The target, a DUF4352 domain-containing protein from Microbacteriaceae: MVEATWGQVADLGNGVQATIADSKRLEVKAETPGETSGPAVALTVELTNKSQGSIDVGSPIVTLTDQAGVLGQPTTSSPFKPFTGSVAPGKSAAAVLVFLVPRSDAGPFKLSVTYAAGQPTALFSGTI

The starting binder, a nanobody of 117 residues: QVQLAESGGGLVQPGGSLRLSCSASGGWDDIYRMGWYRQAPGKQRELVASIYLRVSGITNYADSVKGRFTISRDNVEKRVYLEMNNLKPEDTAVYYCNARSFGEEYWGQGTQVTVSS

Predicted complex (target, then binder):
Amino acid sequence: MVEATWGQVADLGNGVQATIADSKRLEVKAETPGETSGPAVALTVELTNKSQGSIDVGSPIVTLTDQAGVLGQPTTSSPFKPFTGSVAPGKSAAAVLVFLVPRSDAGPFKLSVTYAAGQPTALFSGTI
Amino acid sequence: QVQLAESGGGLVQPGGSLRLSCSASGGWDDIYRMGWYRQAPGKQRELVASIYLRVSGITNYADSVKGRFTISRDNVEKRVYLEMNNLKPEDTAVYYCNARSFGEEYWGQGTQVTVSS
Repeated sequence: MVEATWGQVADLGNGVQATIADSKRLEVKAETPGETSGPAVALTVELTNKSQGSIDVGSPIVTLTDQAGVLGQPTTSSPFKPFTGSVAPGKSAAAVLVFLVPRSDAGPFKLSVTYAAGQPTALFSGTI
Repeated sequence: QVQLAESGGGLVQPGGSLRLSCSASGGWDDIYRMGWYRQAPGKQRELVASIYLRVSGITNYADSVKGRFTISRDNVEKRVYLEMNNLKPEDTAVYYCNARSFGEEYWGQGTQVTVSS
């Protein structure tokens, strides 16, 4: 587990670096049946591959928790954008992760990101 | 829709200086990273410098320009700048402004920088 504050770079030790490039509060309007509308946070995560081989980023494990340990509910509503399947050496990929969070929840928050199973986890802490 | 416009390119003698400017219209508050890339004839486009705008102010530079080039931003004018000092012939290239917003990239049209006697 690699800990960083909001805005710092988490060097995962395998040639991959992660950072929170943007954080915003917004209102999500669900357009897909089964998804919920409401206040949310959107976090842009950038991964940079400084290793010599392609990395798979298509099945990340992510969680957002507040100061009390309450989980934000992930949603695929706009502006959600998943990581694409692989990142070539020297390249980067961005995802926009969206979590429903009440407006009254001021944080601070922790974002846990494992970009693929078996890879190191980045834990980012901060406020939005 | 993010739109980028570069200016400040030109012809300069070795050892000289130039300041590139890139203005952003449409969505400045959603742009989280801007930067400069360059492409010389017959070469691939390469990162020159970048700056994060929202959560941090982290800058990155290509090794070939460290100590000579400085990227900066002006939030009021919605611009980024590249100060290029001690210019060398190998800095000759088309310089492109780049912006990232919600995980997408946007590019300017490019501005020519030529360093020659």

The site lay across the target's strands, where small residues such as Ala21, Thr44 and Ala94 sat among the charged Asp22, Lys24 and Glu46. Target loops added Trp6, Gly7, Pro79 and Lys81. Residues are numbered sequentially along each chain, without an antibody numbering scheme. Every structure and outcome here was computed, and none was measured.

At the start, the nanobody's Tyr32, Arg33, Tyr52 and Arg100 surrounded target Glu46 with hydrogen bonds and salt bridges. Its CDR1 loop also reached target Lys24, while CDR2 reached Trp6 and CDR3 reached Lys81.

The first mutant combined Asp30→Trp in CDR1, Ser56→Thr in CDR2 and Gly103→Asp in CDR3. Predicted binding was enhanced. Asp30 had formed a salt bridge with target Lys24, whereas the broad tryptophan ring lay against that lysine and the nonpolar Leu26, Pro79 and Val96. Thr56 only grazed the target, and position 103 traded a backbone hydrogen bond to target Lys81 for a bond to the backbone of Ala94. Covering the nonpolar patch may have helped, though this mutant could not separate the effects. All three mutations were carried forward.

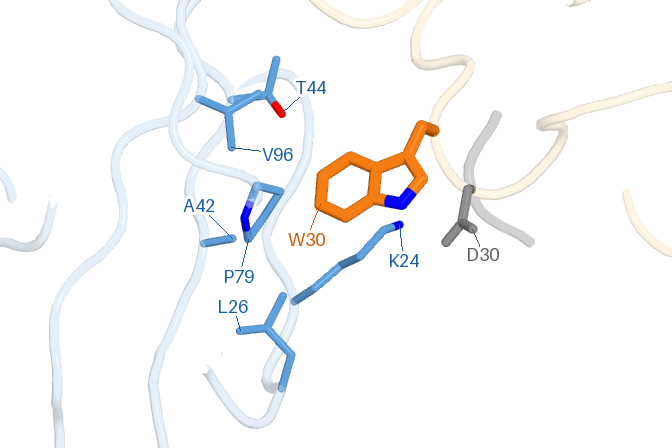
Asp30→Trp beside target Lys24, Leu26, Pro79 and Val96, with the old side chain gray, the new one orange and target residues blue. Each close-up shows one of several predicted models, with close polar atoms joined by dashes; the text goes by what most predictions agree on, which may be fewer bonds.

With Tyr32→Phe in CDR1 and Val55→Thr in CDR2 introduced, predicted affinity fell far below that of the best design so far. Phenylalanine kept the tyrosine's packing but lacked the hydroxyl that bonded to target Glu46. The more polar threonine gave up valine's contact with target Trp6 and Gly7. Either loss could have mattered.

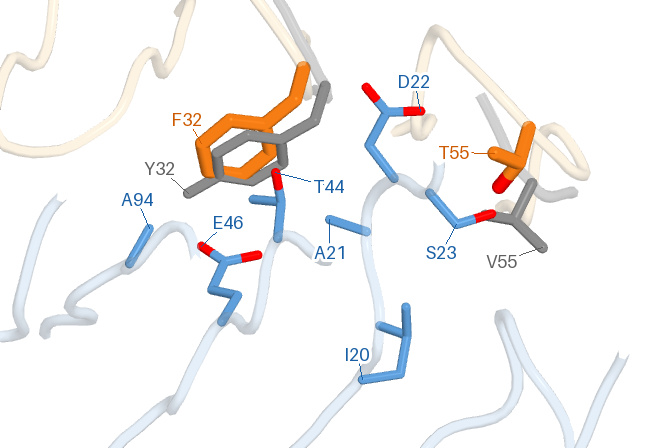
Tyr32→Phe and Val55→Thr with target Ala21, Asp22, Thr44 and Glu46.

The Tyr32→Arg mutation severely compromised predicted affinity. Tyrosine had rested on target Ala21, Thr44 and Ala94 while bonding to Glu46. Arginine could in principle pair with that glutamate, but this mutant had no reliable modelled pose, so a need for the ring was only an inference.

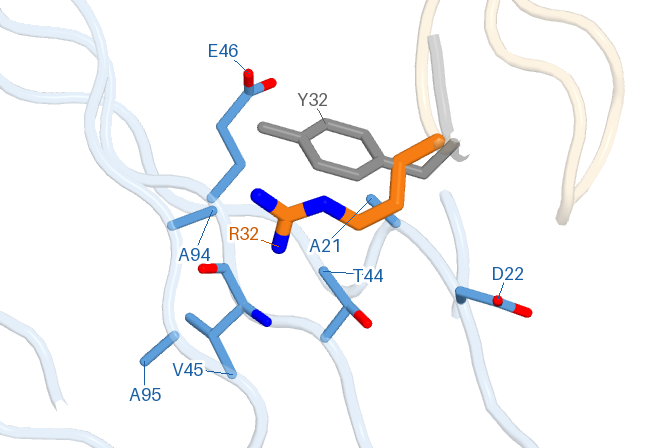
Tyr32→Arg laid onto the earlier design's pose, near target Ala21, Thr44, Glu46 and Ala94.

Next came Asp29→Tyr and Arg33→Tyr in CDR1, with Phe102→Trp in CDR3: predicted binding went down sharply. Previously, Asp29's backbone had bonded to target Lys24, Arg33 had paired with target Glu46, and Phe102 had touched target Pro79 and Val96. The new side chains could not be placed with confidence, leaving lost charge and added bulk as possible causes.

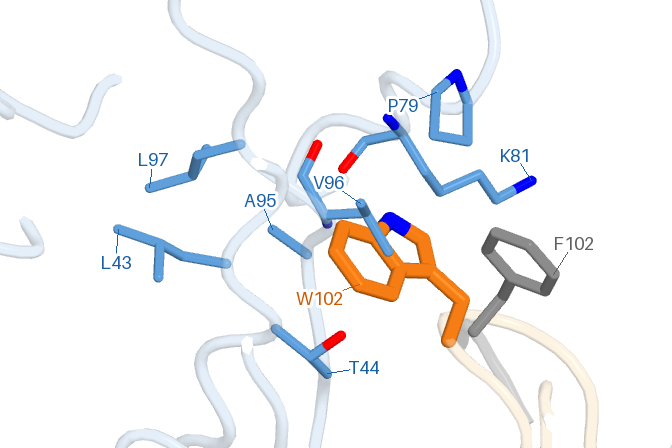
Phe102→Trp laid onto the earlier design's pose, near target Pro79, Lys81 and Val96.

Applied together, Trp30→Asp and the CDR3 mutation Arg100→Lys were predicted to be highly detrimental. They removed the ring covering the target's nonpolar patch and replaced an arginine that met target Glu46 and Ser92. Lysine preserved the charge, but no dependable pose emerged to show what it did.

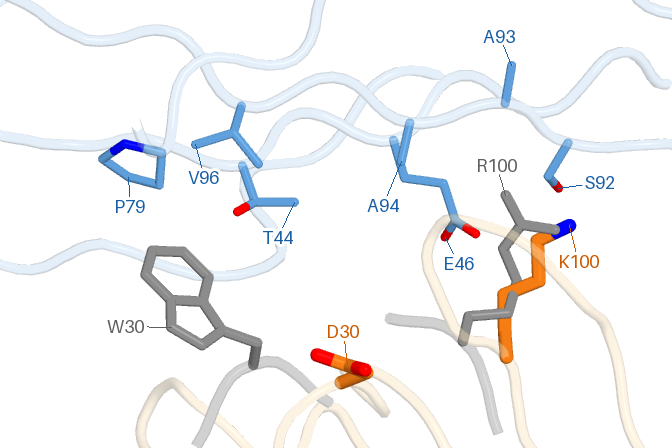
Trp30→Asp and Arg100→Lys with target Glu46, Pro79, Ser92 and Val96.

The next mutant carried Val55→Phe and Phe102→Met, and predicted affinity improved. Phe55 kept valine's contacts with target Trp6, Gly7 and Asp22 and added Ala21. Flexible Met102 held on to target Pro79 and Val96 while also reaching Lys81. Elsewhere, binder Arg54 gained a salt bridge with target Asp22, although binder Asp103 lost its hydrogen bond. A closer fit at either mutated position could explain the gain, and both mutations were kept.

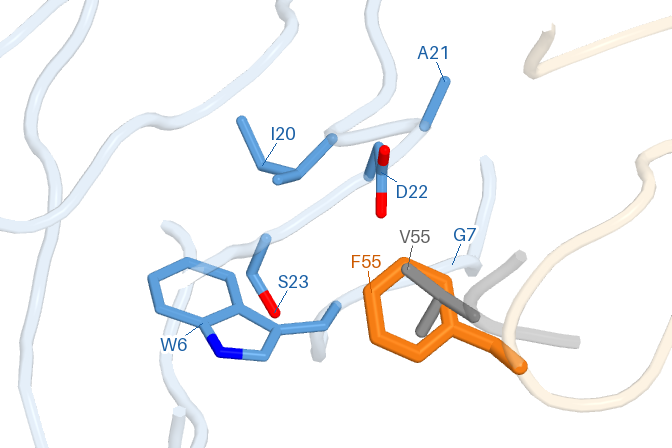
Val55→Phe with target Trp6, Gly7, Ala21 and Asp22.

Trp30→Asp was then examined alone. Predicted binding was greatly diminished. Tryptophan had spanned target Lys24, Leu26, Pro79 and Val96, but aspartate found no lasting contact, not even its original salt bridge. Binder Asp29 also lost its backbone bond to target Lys24. This suggested that the ring both covered the patch and steadied CDR1.

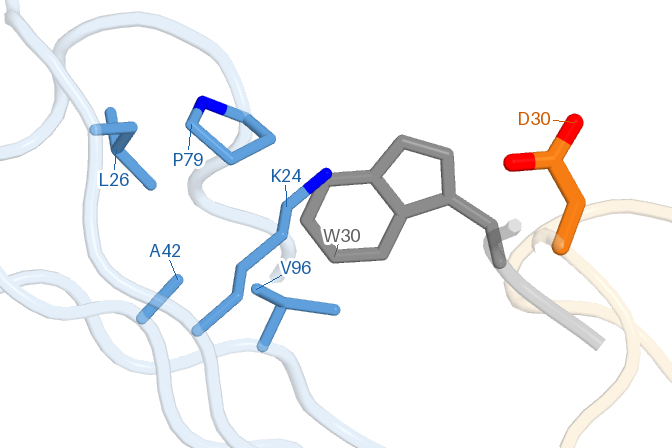
Trp30→Asp with target Lys24, Leu26, Ala42, Pro79 and Val96.

With Arg100→His introduced, the nanobody's predicted affinity rose. Arginine had made a salt bridge with target Glu46 and a hydrogen bond to the backbone of target Ser92, while histidine merely brushed Glu46. The contacts did not explain the gain, though binder Arg33 may already have supplied enough positive charge there. His100 joined the best design so far.

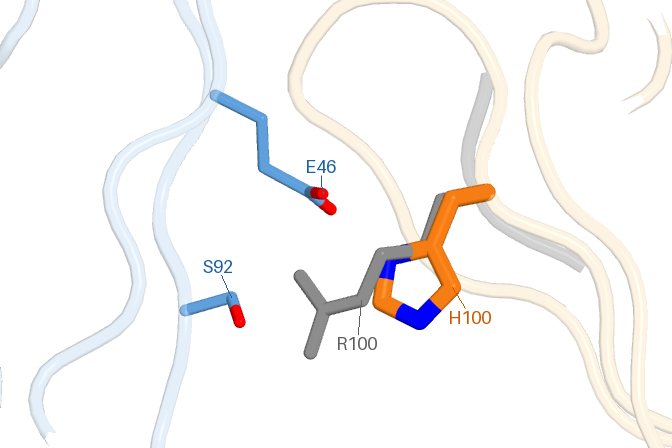
Arg100→His with target Glu46 and Ser92.

The Phe55→Ile and Met102→Phe mutations badly weakened predicted affinity. Isoleucine still touched target Trp6, Gly7 and Asp22, but exchanged Ala21 for Ile20. Phe102 left target Pro79 and bonded to Lys81 through its own backbone. The salt bridge from binder Arg54 to target Asp22 disappeared, and new hydrogen bonds apparently did not compensate.

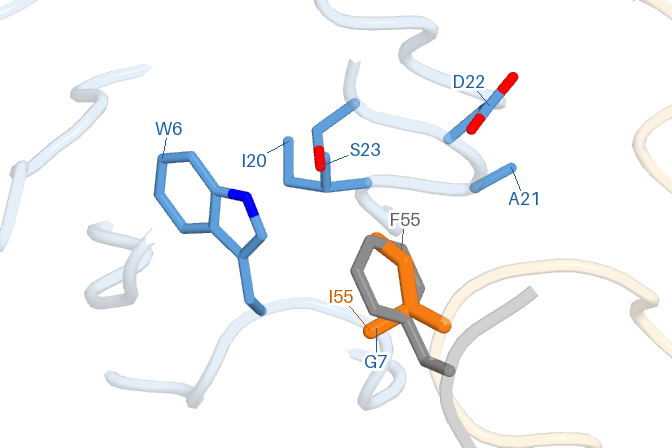
Phe55→Ile with target Trp6, Gly7, Ile20 and Asp22.

For Tyr52→Met in CDR2 with Met102→Thr, computed binding dropped steeply. Tyr52 had lain against target Thr19 and Ala21 and hydrogen-bonded to Glu46. Methionine, with neither ring nor hydroxyl, retained only Ala21. The shorter Thr102 touched target Thr44 and Val96 and made a backbone bond to Lys81, but missed Pro79. Both changes may have contributed.

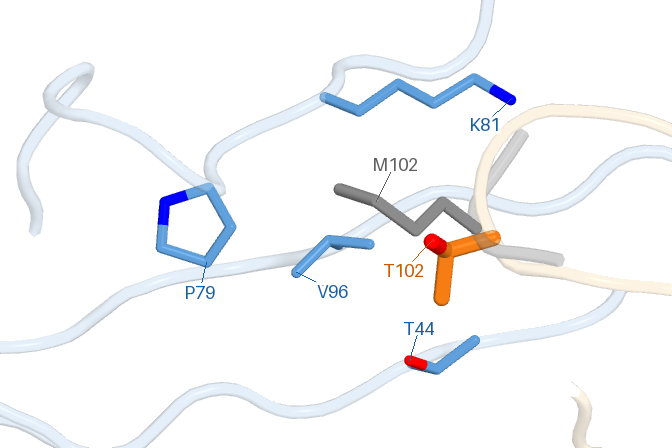
Met102→Thr with target Thr44, Pro79, Lys81 and Val96.

Applied to the best design so far, Phe55→Arg and Asp103→Gly were predicted to be detrimental. Arg55 stayed against target Trp6 and found hydrogen bonds to Ser23 and the backbone of Thr127, but abandoned Gly7, Ala21 and Asp22. Glycine had no side chain to replace Asp103's contact with target Lys81. The new polar bonds seemed a poor trade for the lost packing.

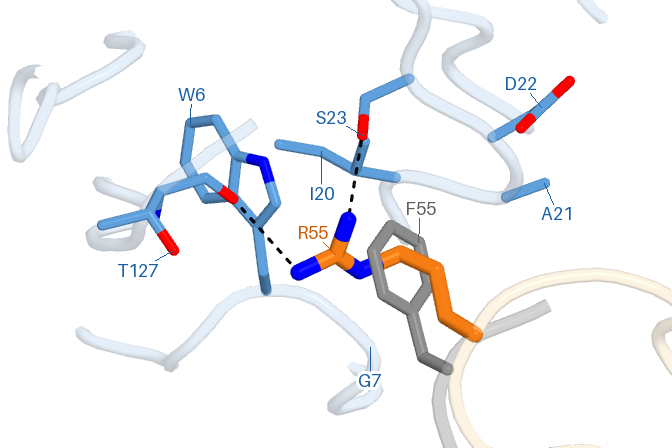
Phe55→Arg with target Trp6, Ser23 and Thr127.

Another mutant paired Tyr32→His with Asp103→Leu, and predicted affinity worsened greatly. Histidine preserved the hydrogen bond to target Glu46, but its smaller ring lost packing against that residue and Ala94. Leu103 kept contact with target Lys81 and added Ala94 and Ala95, yet removed a negative charge beside the lysine. Ring size or charge could have been responsible.

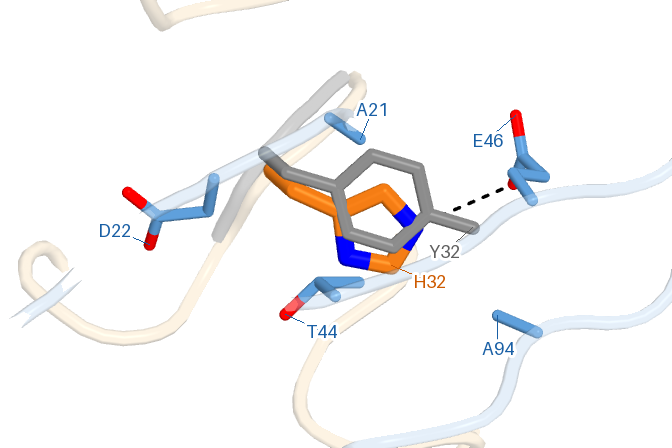
Tyr32→His with target Ala21, Thr44, Glu46 and Ala94.

Tyr32→His was also examined alongside Phe55→Met. Modelled binding was diminished. Histidine again bonded to target Glu46 without reaching Ala94, while Met55 lost the phenylalanine's contact with target Ala21. Binder Arg54 lost its salt bridge too, hinting that Phe55 helped position its neighbor.

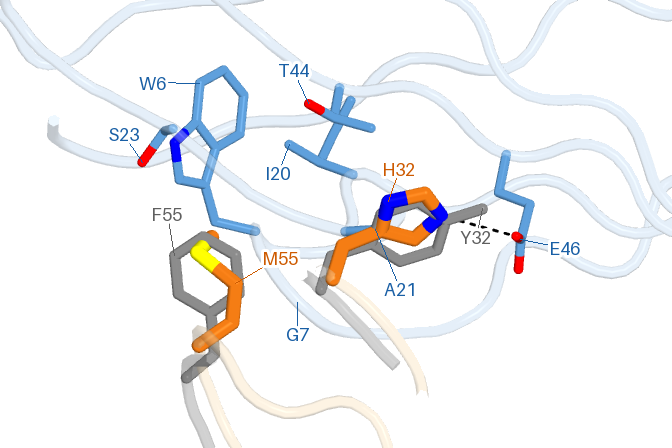
Phe55→Met and Tyr32→His with target Trp6, Gly7, Ala21 and Glu46.

With Asp29→Glu, Arg54→Ala and Asp103→Ser introduced, one in each CDR, expected affinity fell. Glu29 kept the bond to target Lys24, as suits a contact made through the backbone. Ala54 touched target Asp22 but could not pair with its charge, and Ser103 only skimmed target Lys81 and Ala94. These latter two changes seemed the likelier causes.

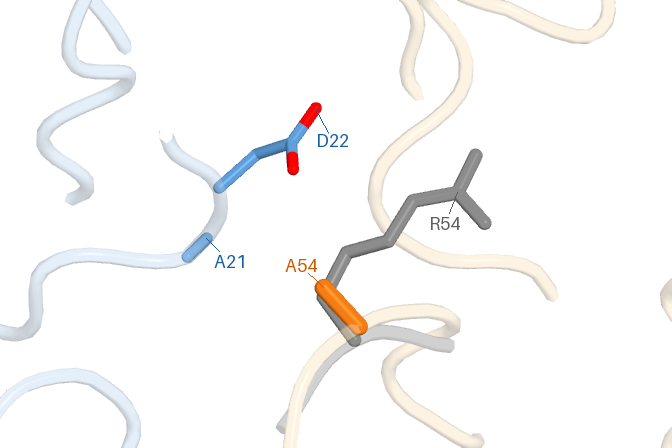
Arg54→Ala with target Ala21 and Asp22.

The Ile58→Asn mutation in CDR2 left predicted affinity about the same. Isoleucine had leaned on target Gln8, whereas the asparagine hydrogen-bonded to the backbone of target Gly7. The exchange appeared roughly even, and Ile58 stayed.

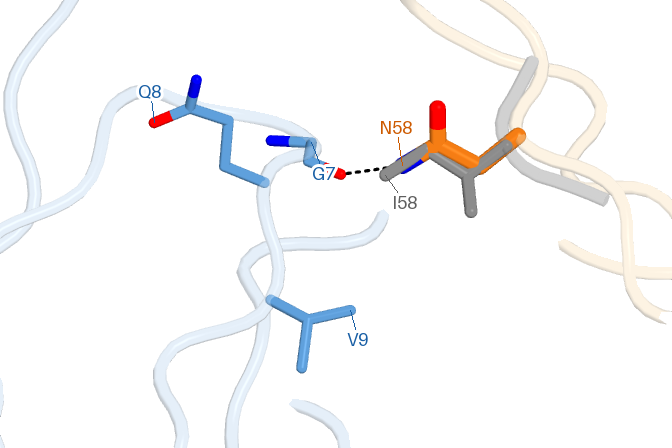
Ile58→Asn with target Gly7, Gln8 and Val9.

Next was Arg54→Met alone: predicted binding went far down. Methionine is long like arginine and still touched target Asp22, but it lost the salt bridge and the contact with target Ala21. Together with the alanine result, this pointed to a need for positive charge, although the contacts did not explain why this drop was larger.

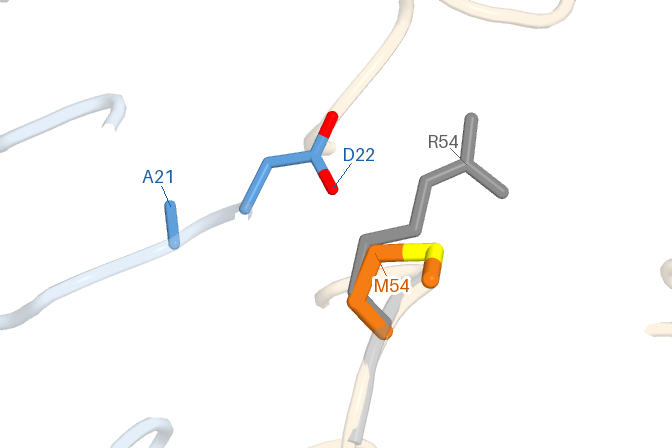
Arg54→Met with target Ala21 and Asp22.

Applied as a pair, Trp30→Asp and Phe55→Ile were predicted to harm binding severely. Aspartate again held none of the tryptophan's contacts, and isoleucine kept target Ala21 and Asp22 but lost Trp6 and Gly7. Binder Tyr32 and Tyr52 also lost some packing, suggesting that the disturbance spread across the interface.

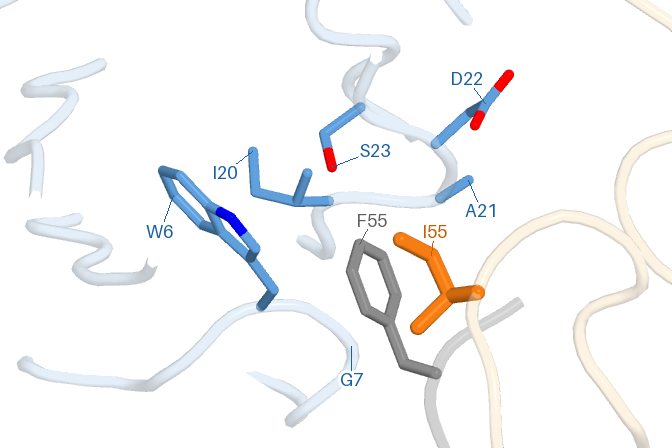
Phe55→Ile with target Trp6, Gly7, Ala21 and Asp22.

The best design overall carried Asp30→Trp, Val55→Phe, Ser56→Thr, Arg100→His, Phe102→Met and Gly103→Asp. It was predicted to bind far better than the starting nanobody, with a confidently modelled interface.

Its sequence: QVQLAESGGGLVQPGGSLRLSCSASGGWDWIYRMGWYRQAPGKQRELVASIYLRFTGITNYADSVKGRFTISRDNVEKRVYLEMNNLKPEDTAVYYCNAHSMDEEYWGQGTQVTVSS

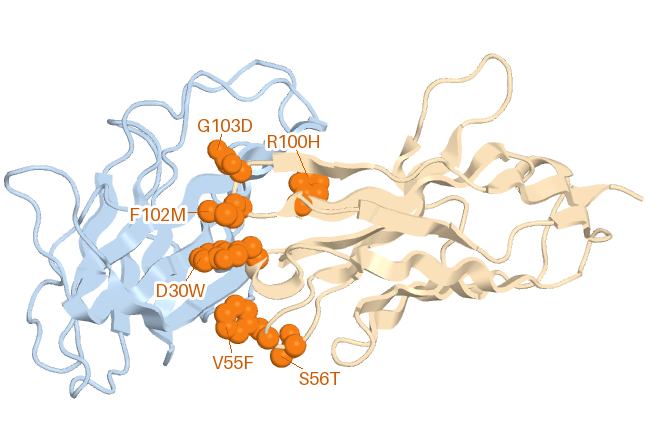
The final complex, with the target pale blue, the binder pale orange and side chains that differ from the start as orange spheres.

For this target, the predictions favored a binder with aromatic rings over the nonpolar surfaces and polar partners for the acidic residues. Single mutations gave the clearest support to Trp30 over target Leu26, Pro79 and Val96, Tyr32 bonded to target Glu46, and Arg54 paired with target Asp22. They also favored histidine over arginine at binder position 100, despite its sparse contact.

Support for the binder's Arg33 and Tyr52 beside target Glu46, Phe55 against target Trp6, and Met102 and Asp103 near target Lys81 was less certain, because it came from combined mutations. Binder position 58 accepted either isoleucine or asparagine. The predictions argued against aspartate at position 30, losing the tyrosine's ring or hydroxyl at 32, an uncharged side chain at 54, and giving up broad packing for extra hydrogen bonds.